The target is a CheW-like domain-containing protein from Eubacteriales.

Target sequence: MGDVSSKQYIDVRLGSNLYGIDIKYIDNIIVMHNITRVPKSQPYFLGVINLRGEIIPIMSLRRKLGLEDDEFTESTRIMIIKPEPSAAPVGLIVDEVNEVITLEEENIEKFNYTDETKADYSEGIGKHGDDLINILNILELIYEKNE

Starting minibinder: NKEEKRKEYIEALKKLMPYIIMFYIMSGDIELAQKIFRQHLAKLYDEEFLEYFDKLMELFAKYLKEEGKENFTHEELKELYKKALEELEKIINQ

Folding the sequences together gives this model.
């Protein structure tokens, strides 16, 4: 059987780092909206937005990955993620969304499933031109250690 | 038929467990979890399913409150969700 993950990813930027998210999990990409805070929530949970009457929870990808805190700009985007059709969508904030890229298996260096991949939610490193792209395990990122 | 549809609804609620639990962990707000999931599920399921979902969330919220804790482990939340689901099954089978 072939590769169970899509070869297509959305390339996103957080600071000087590039990340790939399997395009099959992406429902939509929107500009920033006003975020309403939720008291006593986890630090990476910024709150909720109202998108055309629908309440969407918003998570900071920077905070979840332990990076420097968000600085919102005109390039900032919210990526609406649906891990599975029945799950309520979750918005991830990224500094910038670049493009859809296709990575061949030979251009992806997969990590062993060890403490390293668990710690940063990475499945491996993809090479795209001169860029190195950290492929994110979006299910691990959303569910943390129980998927 | 009615029995087959009920079984489908229960299975759907079982599949929602990891998503509802993780949302509760991140938000700390079970009422917000119910609201967000209900609005999404209303696009996928009929009103009878939503009634089952509402009752399940009421039971889950009740059990969370009865524990009297502000912080739960993931395993504790799974146990309470499963308990709520079992109680729901008893109610709908009466």
């Amino acid at each position: 059987m072939g590769d169970v993950s899509s070869k297509q990813y959305i390339d996103v930027r957080l600071g000087s780092n590039l990340y790939g998210i399997d395009i099959k999990y992406i429902d939509n990409i929107i500009v920033m909206h006003n975020i309403t805070r939720v008291p006593k929530s986890q630090p990476y949970f910024l709150g909720v937005i109202n998108l055309r009457g629908e309440i969407i929870p918003i998570m900071s990808l920077r905070r979840k990955l332990g990076l420097e805190d968000d600085e919102f700009t005109e390039s900032t985007r919210i990526m609406i993620i649906k891990p599975e059709p029945s799950a309520a969508p979750v918005g991830l904030i990224v500094d910038e969304v670049n493009e859809v890229i296709t990575l061949e298996e030979e251009n992806i260096e997969k990590f062993n499933y060890t403490d390293e991949t668990k710690a940063d939610y990475s499945e491996g490193i993809g090479k795209h031109g001169d860029d190195l792209i950290n492929i994110l395990n979006i299910l691990e990122l959303i569910y943390e250690k129980n998927e | 038929n009615k029995e087959e549809k009920r079984k489908e609804y229960i299975e759907a609620l079982k599949k929602l467990m990891p998503y509802i639990i993780m949302f509760y962990i991140m938000s700390g707000d079970i009422e917000l979890a119910q609201k967000i999931f209900r609005q999404h599920l209303a696009k996928l399921y009929d009103e009878e399913f939503l009634e089952y979902f509402d009752k399940l969330m009421e039971l889950f919220a009740k059990y969370l409150k009865e524990e009297g804790k502000e912080n739960f482990t993931h395993e504790e939340l799974k146990e309470l969700y499963k308990k709520a689901l079992e109680e729901l099954e008893k109610i709908i089978n009466q």

No binding has been measured here; every structure and effect comes from a computer prediction.

Our first variant combines E8K and M22G in helix 1 with E31D and I36A in helix 2. When it is modeled, the complex is greatly destabilized, with no reliable pose. Binder M22 had rested on target Y143 and E144, and binder I36 on target I55 and P57. The other two sites had no steady contact, so lost packing is a plausible cause. The starting design remains the current lead.

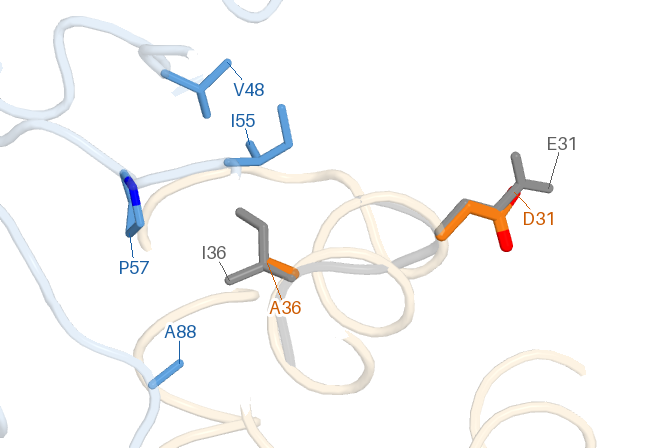
I36A and E31D with target V48, I55, P57 and A88; old side chains are gray, new ones orange and target residues blue. Throughout, dashed lines are the polar contacts of just the one model drawn; the text follows the consensus of the predictions, so the two can differ.

Carrying K14E in helix 1, the binder is predicted to hold the target about as well as the current lead. Neither side chain makes a steady contact, which may be why the charge reversal is tolerated, although the pose changes. We keep K14.

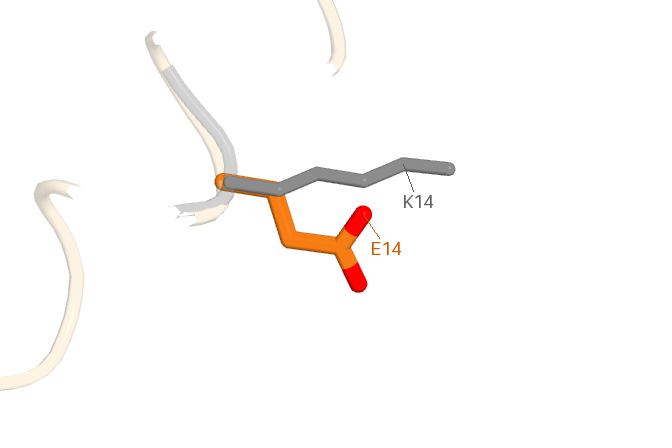
K14E, with no target residue close enough to draw.

The variant with Y19I in helix 1 and H74L in helix 4 is expected to associate far less readily than the current lead. Its placement becomes uncertain. Binder H74 had no steady partner, whereas Y19 lay against target P83, E84, A87 and Y143 and hydrogen-bonded to E84, so suspicion falls on losing the tyrosine.

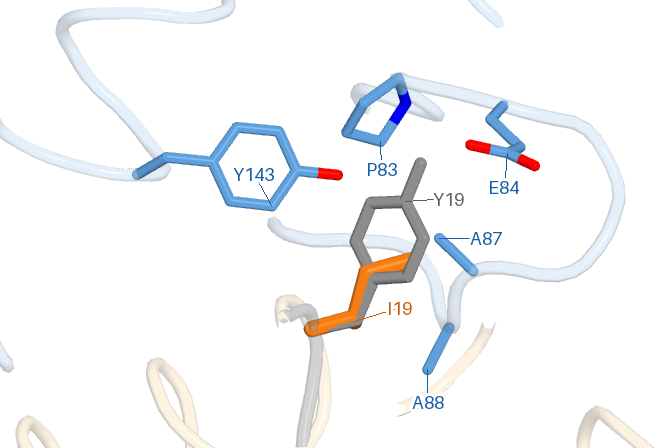
Y19I with target P83, E84, A87 and Y143.

For Y19L alone, the predicted interface is far worse than the current lead's, with no dependable pose. Replacing this tyrosine is therefore enough to do the damage. Leucine is hydrophobic, but offers neither the broad ring nor the hydroxyl that this site appears to use.

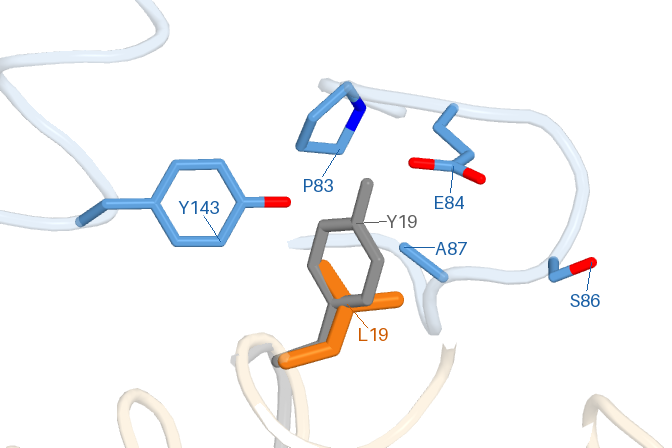
Y19L with target P83, E84, A87 and Y143.

When F23L in helix 1 and H40R in helix 2 are modeled, the complex is greatly stabilized. The leucine keeps target P57 but gives up F45. The arginine keeps target A88 and a hydrogen bond to the P85 backbone, while losing A87 and P89. Meanwhile, binder F37 gains target A87 and binder L44 gains target S86, suggesting that helix 2 sits better against this loop. We can't divide the credit, and both mutations enter the current lead.

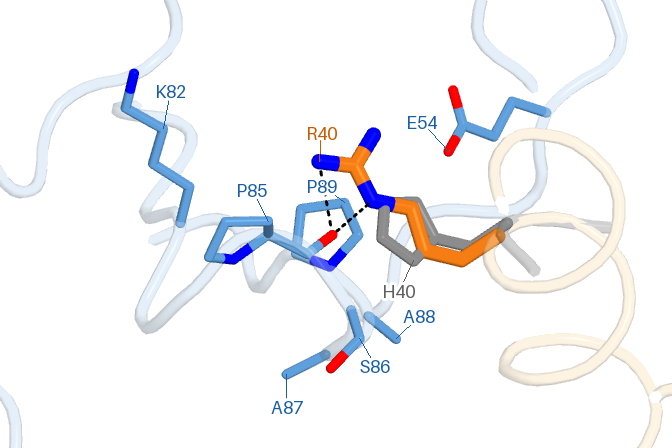
H40R with target E54, K82 and the loop from P85 to P89.

With I20V in helix 1, R40H and L44K in helix 2, and H74S, predicted binding roughly matches the current lead's, in a different pose. Binder position 40 moves from target P85 and A88 to G53 and I55. Binder K44 loses target S86, binder S74 meets target Y143, and position 20 still has no steady contact. These exchanges may cancel out, and none is kept.

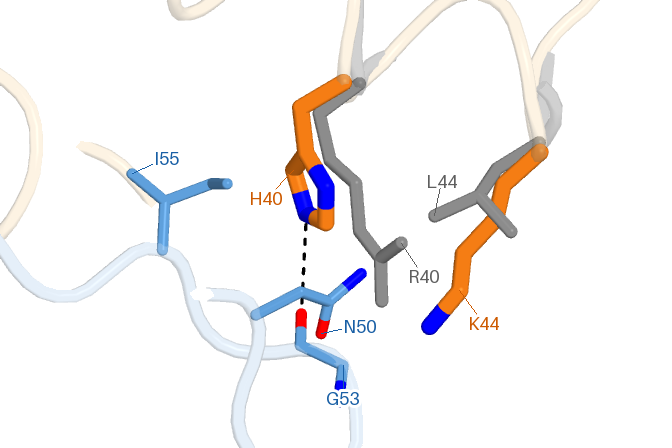
R40H and L44K with target N50, G53 and I55.

The Y19W and L44N variant is predicted to associate much less readily than the current lead. Tryptophan covers the same target residues as tyrosine but loses its hydrogen bonds to target E84 and K145. Binder positions 44 and 16 both lose target S86, and a new salt bridge from binder R40 to target E54 doesn't compensate. A ring alone may be insufficient at 19, though L44N could share the blame.

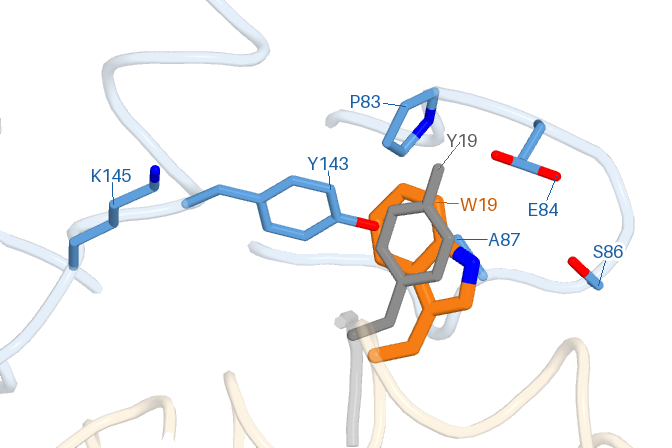
Y19W with target P83, E84, A87, Y143 and K145.

For Q39W with L41N, both in helix 2, the computed interface is far poorer than the current lead's, and no convincing pose emerges. Binder Q39 had leaned on target E54 and I55 and hydrogen-bonded to the I55 backbone, while binder L41 only grazed target S86. A bulky indole probably can't reproduce the amide's fit against that strand.

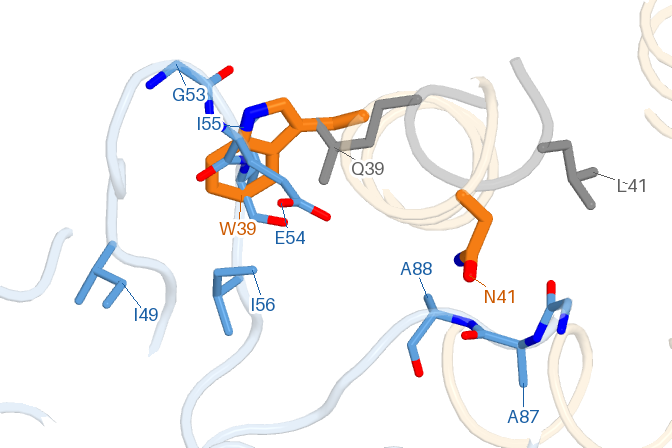
Q39W and L41N with target E54, I55 and S86.

When M22R, R40P, K43R and L44A are modeled together, the complex is severely destabilized and its arrangement is unclear. In the current lead, these positions meet target Y143, P85 and A88, E54, and S86, respectively. Proline may also distort helix 2, but no single cause can be picked out.

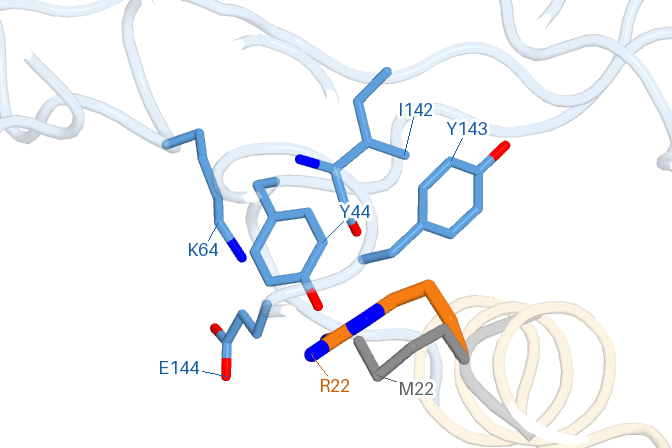
M22R with target Y44, I142, Y143 and E144.

Carrying M22G alone, the binder forms a stronger predicted interaction than the current lead. Methionine had pressed against target Y143, which glycine hardly reaches, and binder M26 loses target I142. These losses don't explain the gain, but the methionine is evidently dispensable here. M22G joins the current lead.

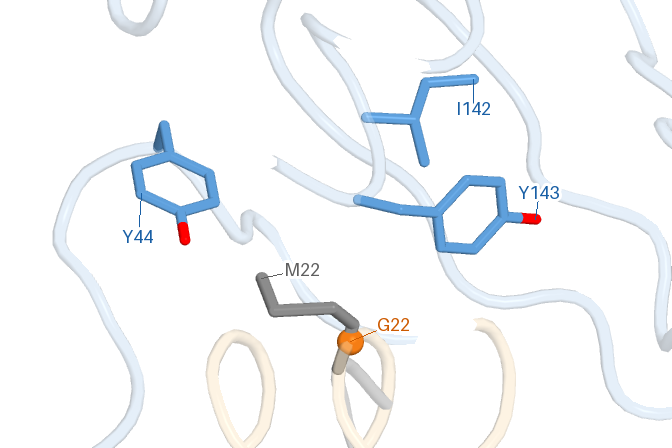
M22G with target Y44, I142 and Y143.

The variant combining L23I, I36V, F37H and R40S is expected to associate more readily than the current lead. Binder R40 had been close to another positive charge, target K82. Serine instead hydrogen-bonds to that lysine, and its backbone partner is target A87 rather than P85. Binder V36 keeps target I55 and P57 and adds A88, binder H37 keeps target A87 and A88, and binder I23 only brushes target P57 and V90. Elsewhere, binder Y19 regains its hydrogen bond to target E84, and binder L32 shifts from target V38 to F45 and V48. Relief of charge repulsion is an attractive explanation, but it isn't isolated. All four mutations go forward.

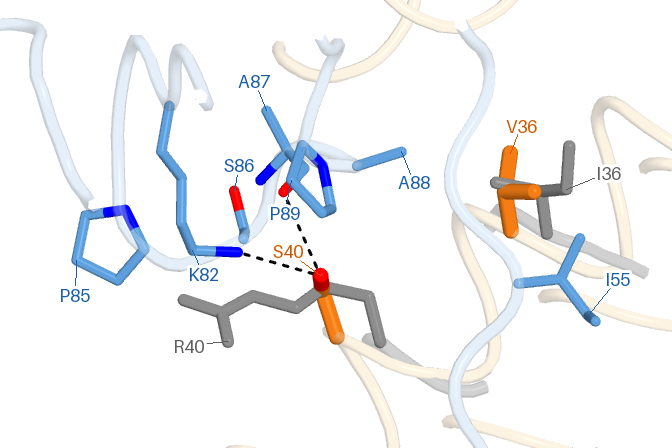
R40S and I36V with target I55, K82, A87 and A88.

For Y19G, S27E, L32A and Q39F, the predicted interface is far worse than the current lead's, with no trustworthy pose. The hydrogen-bonding side chains at 19 and 39 are both gone. Binder S27 and L32 had also met target F45, and adding charge while trimming a leucine probably suits that hydrophobic surface poorly.

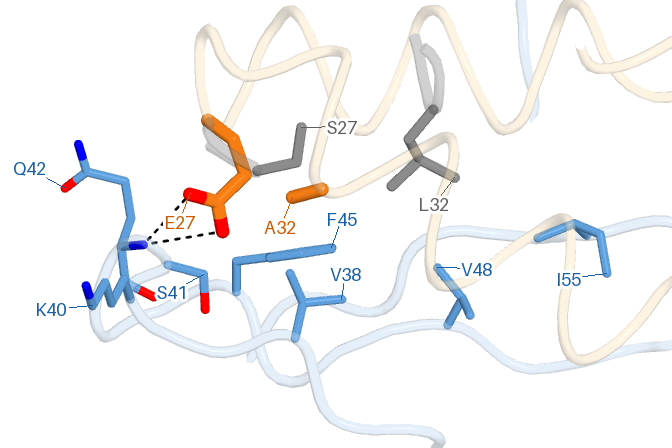
S27E and L32A with target V38, F45 and V48.

When I23F and H74Y are modeled, the complex is destabilized relative to the current lead. Phenylalanine restores packing against target F45 and P57, and binder M26 gains target M59 and I142. However, binder H74 had hydrogen-bonded to the backbone of target Y143, whereas tyrosine merely skims target E147. That loss may outweigh the added packing, although either mutation could be responsible.

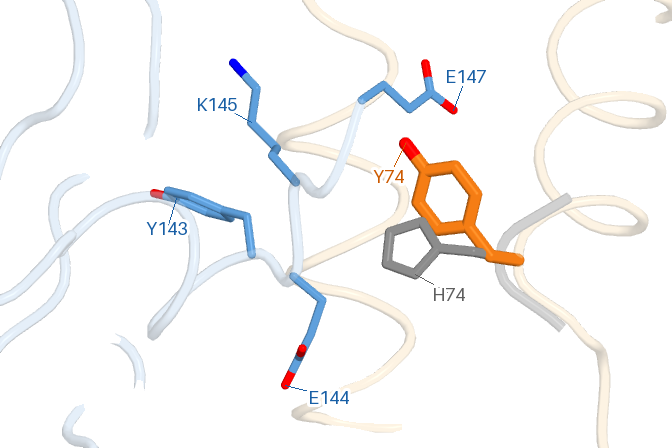
H74Y with target Y143, E144, K145 and E147.

Carrying H37F, Q39E and H74E, plus E67Q in helix 3, the binder has a much weaker predicted interaction than the current lead and can't be placed reliably. Position 37 has held phenylalanine before, and 67 had no steady contact. The glutamates are likelier culprits, bringing negative charge near target E54 at binder position 39, and near the target's acidic tail at 74.

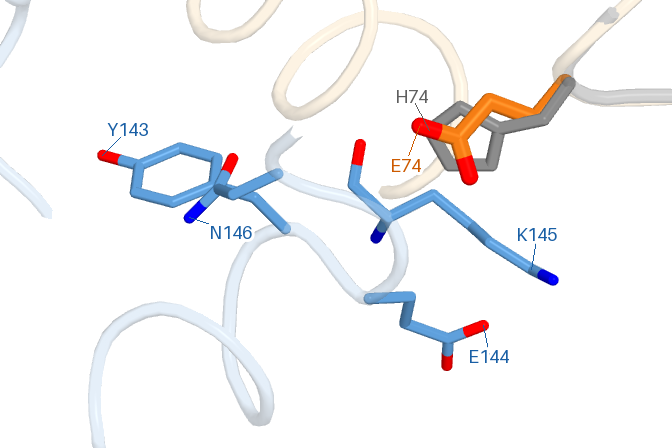
H74E with target Y143, E144, K145 and N146.

The K43V variant, altered in helix 2, is predicted to associate far less readily than the current lead. No clear pose remains. The lysine had formed a salt bridge with target E54, which a short, neutral valine cannot make. This single mutation suggests that the charge pair matters, though valine is also a poorer helix former.

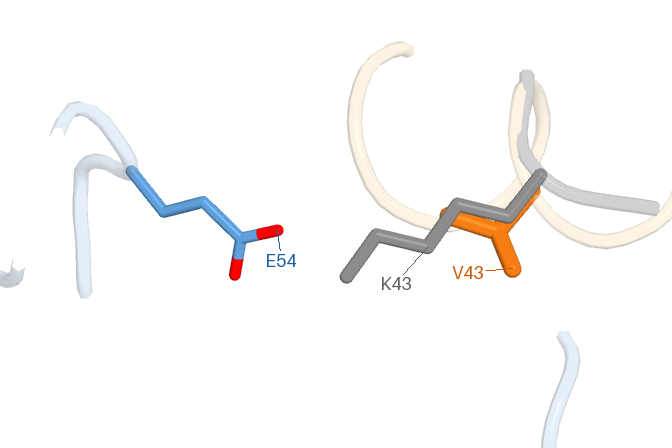
K43V with target E54.

For K43Y with P18N in helix 1, the computed interface is far worse than the current lead's, and the pose is again uncertain. Binder P18 scarcely reached target Y143, so the missing salt bridge to target E54 is the simpler explanation. Bulk seems no substitute for charge.

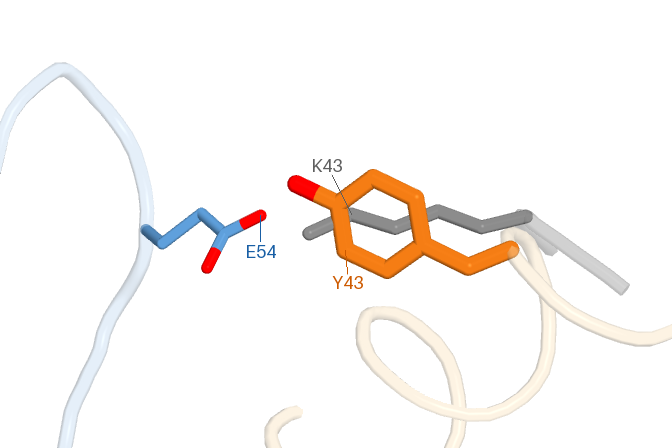
K43Y with target E54.

When Q39L and L41M are modeled, the complex is far less stable than the current lead's, with no settled arrangement. Leucine approaches glutamine in size, but its side chain cannot hydrogen-bond to the backbone of target I55. Binder L41 now rests against target S86 in the current lead, so replacing it may also contribute.

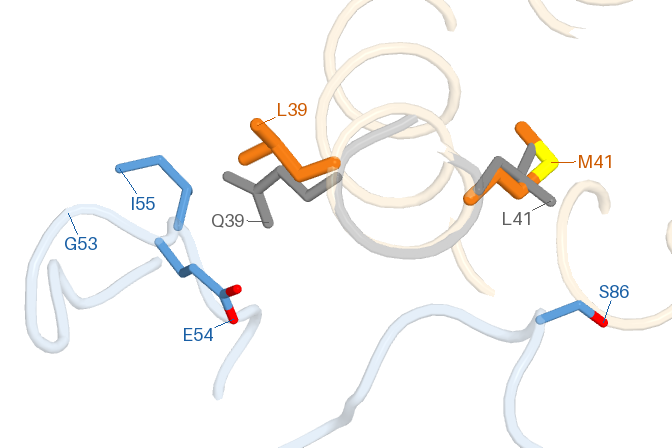
Q39L and L41M with target G53, E54, I55 and S86.

With D29I in a loop and H37I in helix 2, predicted binding is much weaker than the current lead's. Position 29 trades a glancing contact with target V38 for equally faint ones with K40 and S41, while position 37 loses target A87 and A88. Binder L32 and Q39 also stop packing against target F45 and I55, respectively. Both histidine and phenylalanine at 37 have reached the target loop, so a flat ring may fit better than a branched side chain.

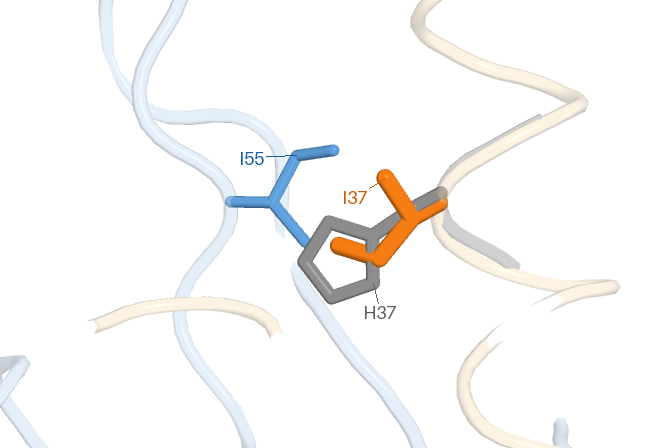
H37I with target I55.

The best design overall carries M22G, F23I, I36V, F37H and H40S relative to the start. It is predicted to bind far better than the starting design, with a confidently modeled interface.

Final sequence: NKEEKRKEYIEALKKLMPYIIGIYIMSGDIELAQKVHRQSLAKLYDEEFLEYFDKLMELFAKYLKEEGKENFTHEELKELYKKALEELEKIINQ

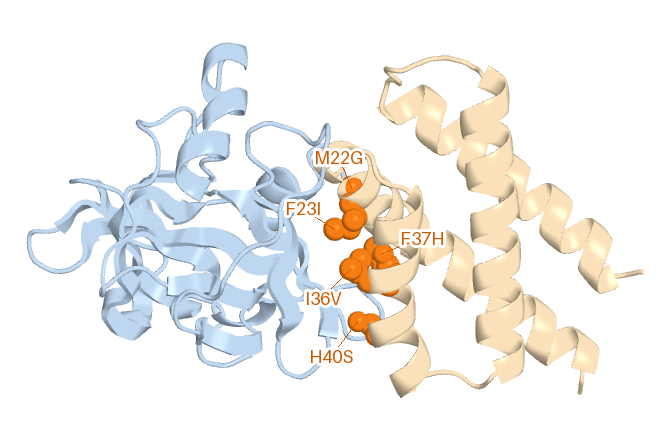
The whole final complex, with the target pale blue, the binder pale orange and side chains that differ from the start as orange spheres.

So what does this target want? On helix 1, the predictions favor tyrosine at 19, offering a ring to target P83, A87 and Y143 and a hydrogen bond to E84. They prefer glycine to methionine at 22. Binder M26 and S27, with L32 from helix 2, cover target F45 with uncharged side chains.

On helix 2, they favor lysine at 43 for target E54 and glutamine at 39 for the backbone of target I55. A modest hydrophobic residue at 36, a ring at 37 and a small hydrogen-bonding residue at 40 suit the surface around target K82, A87 and A88, while binder L16, L41 and L44 meet target S86. From helix 4, binder H74 bonds to the backbone of target Y143, and binder K78 pairs with target E147.

The predictions argue most directly against leucine at 19 and valine at 43. More tentatively, because those mutations come in groups, they discourage replacing binder Q39, removing the ring at 37, putting proline in helix 2, or placing like charges across the interface.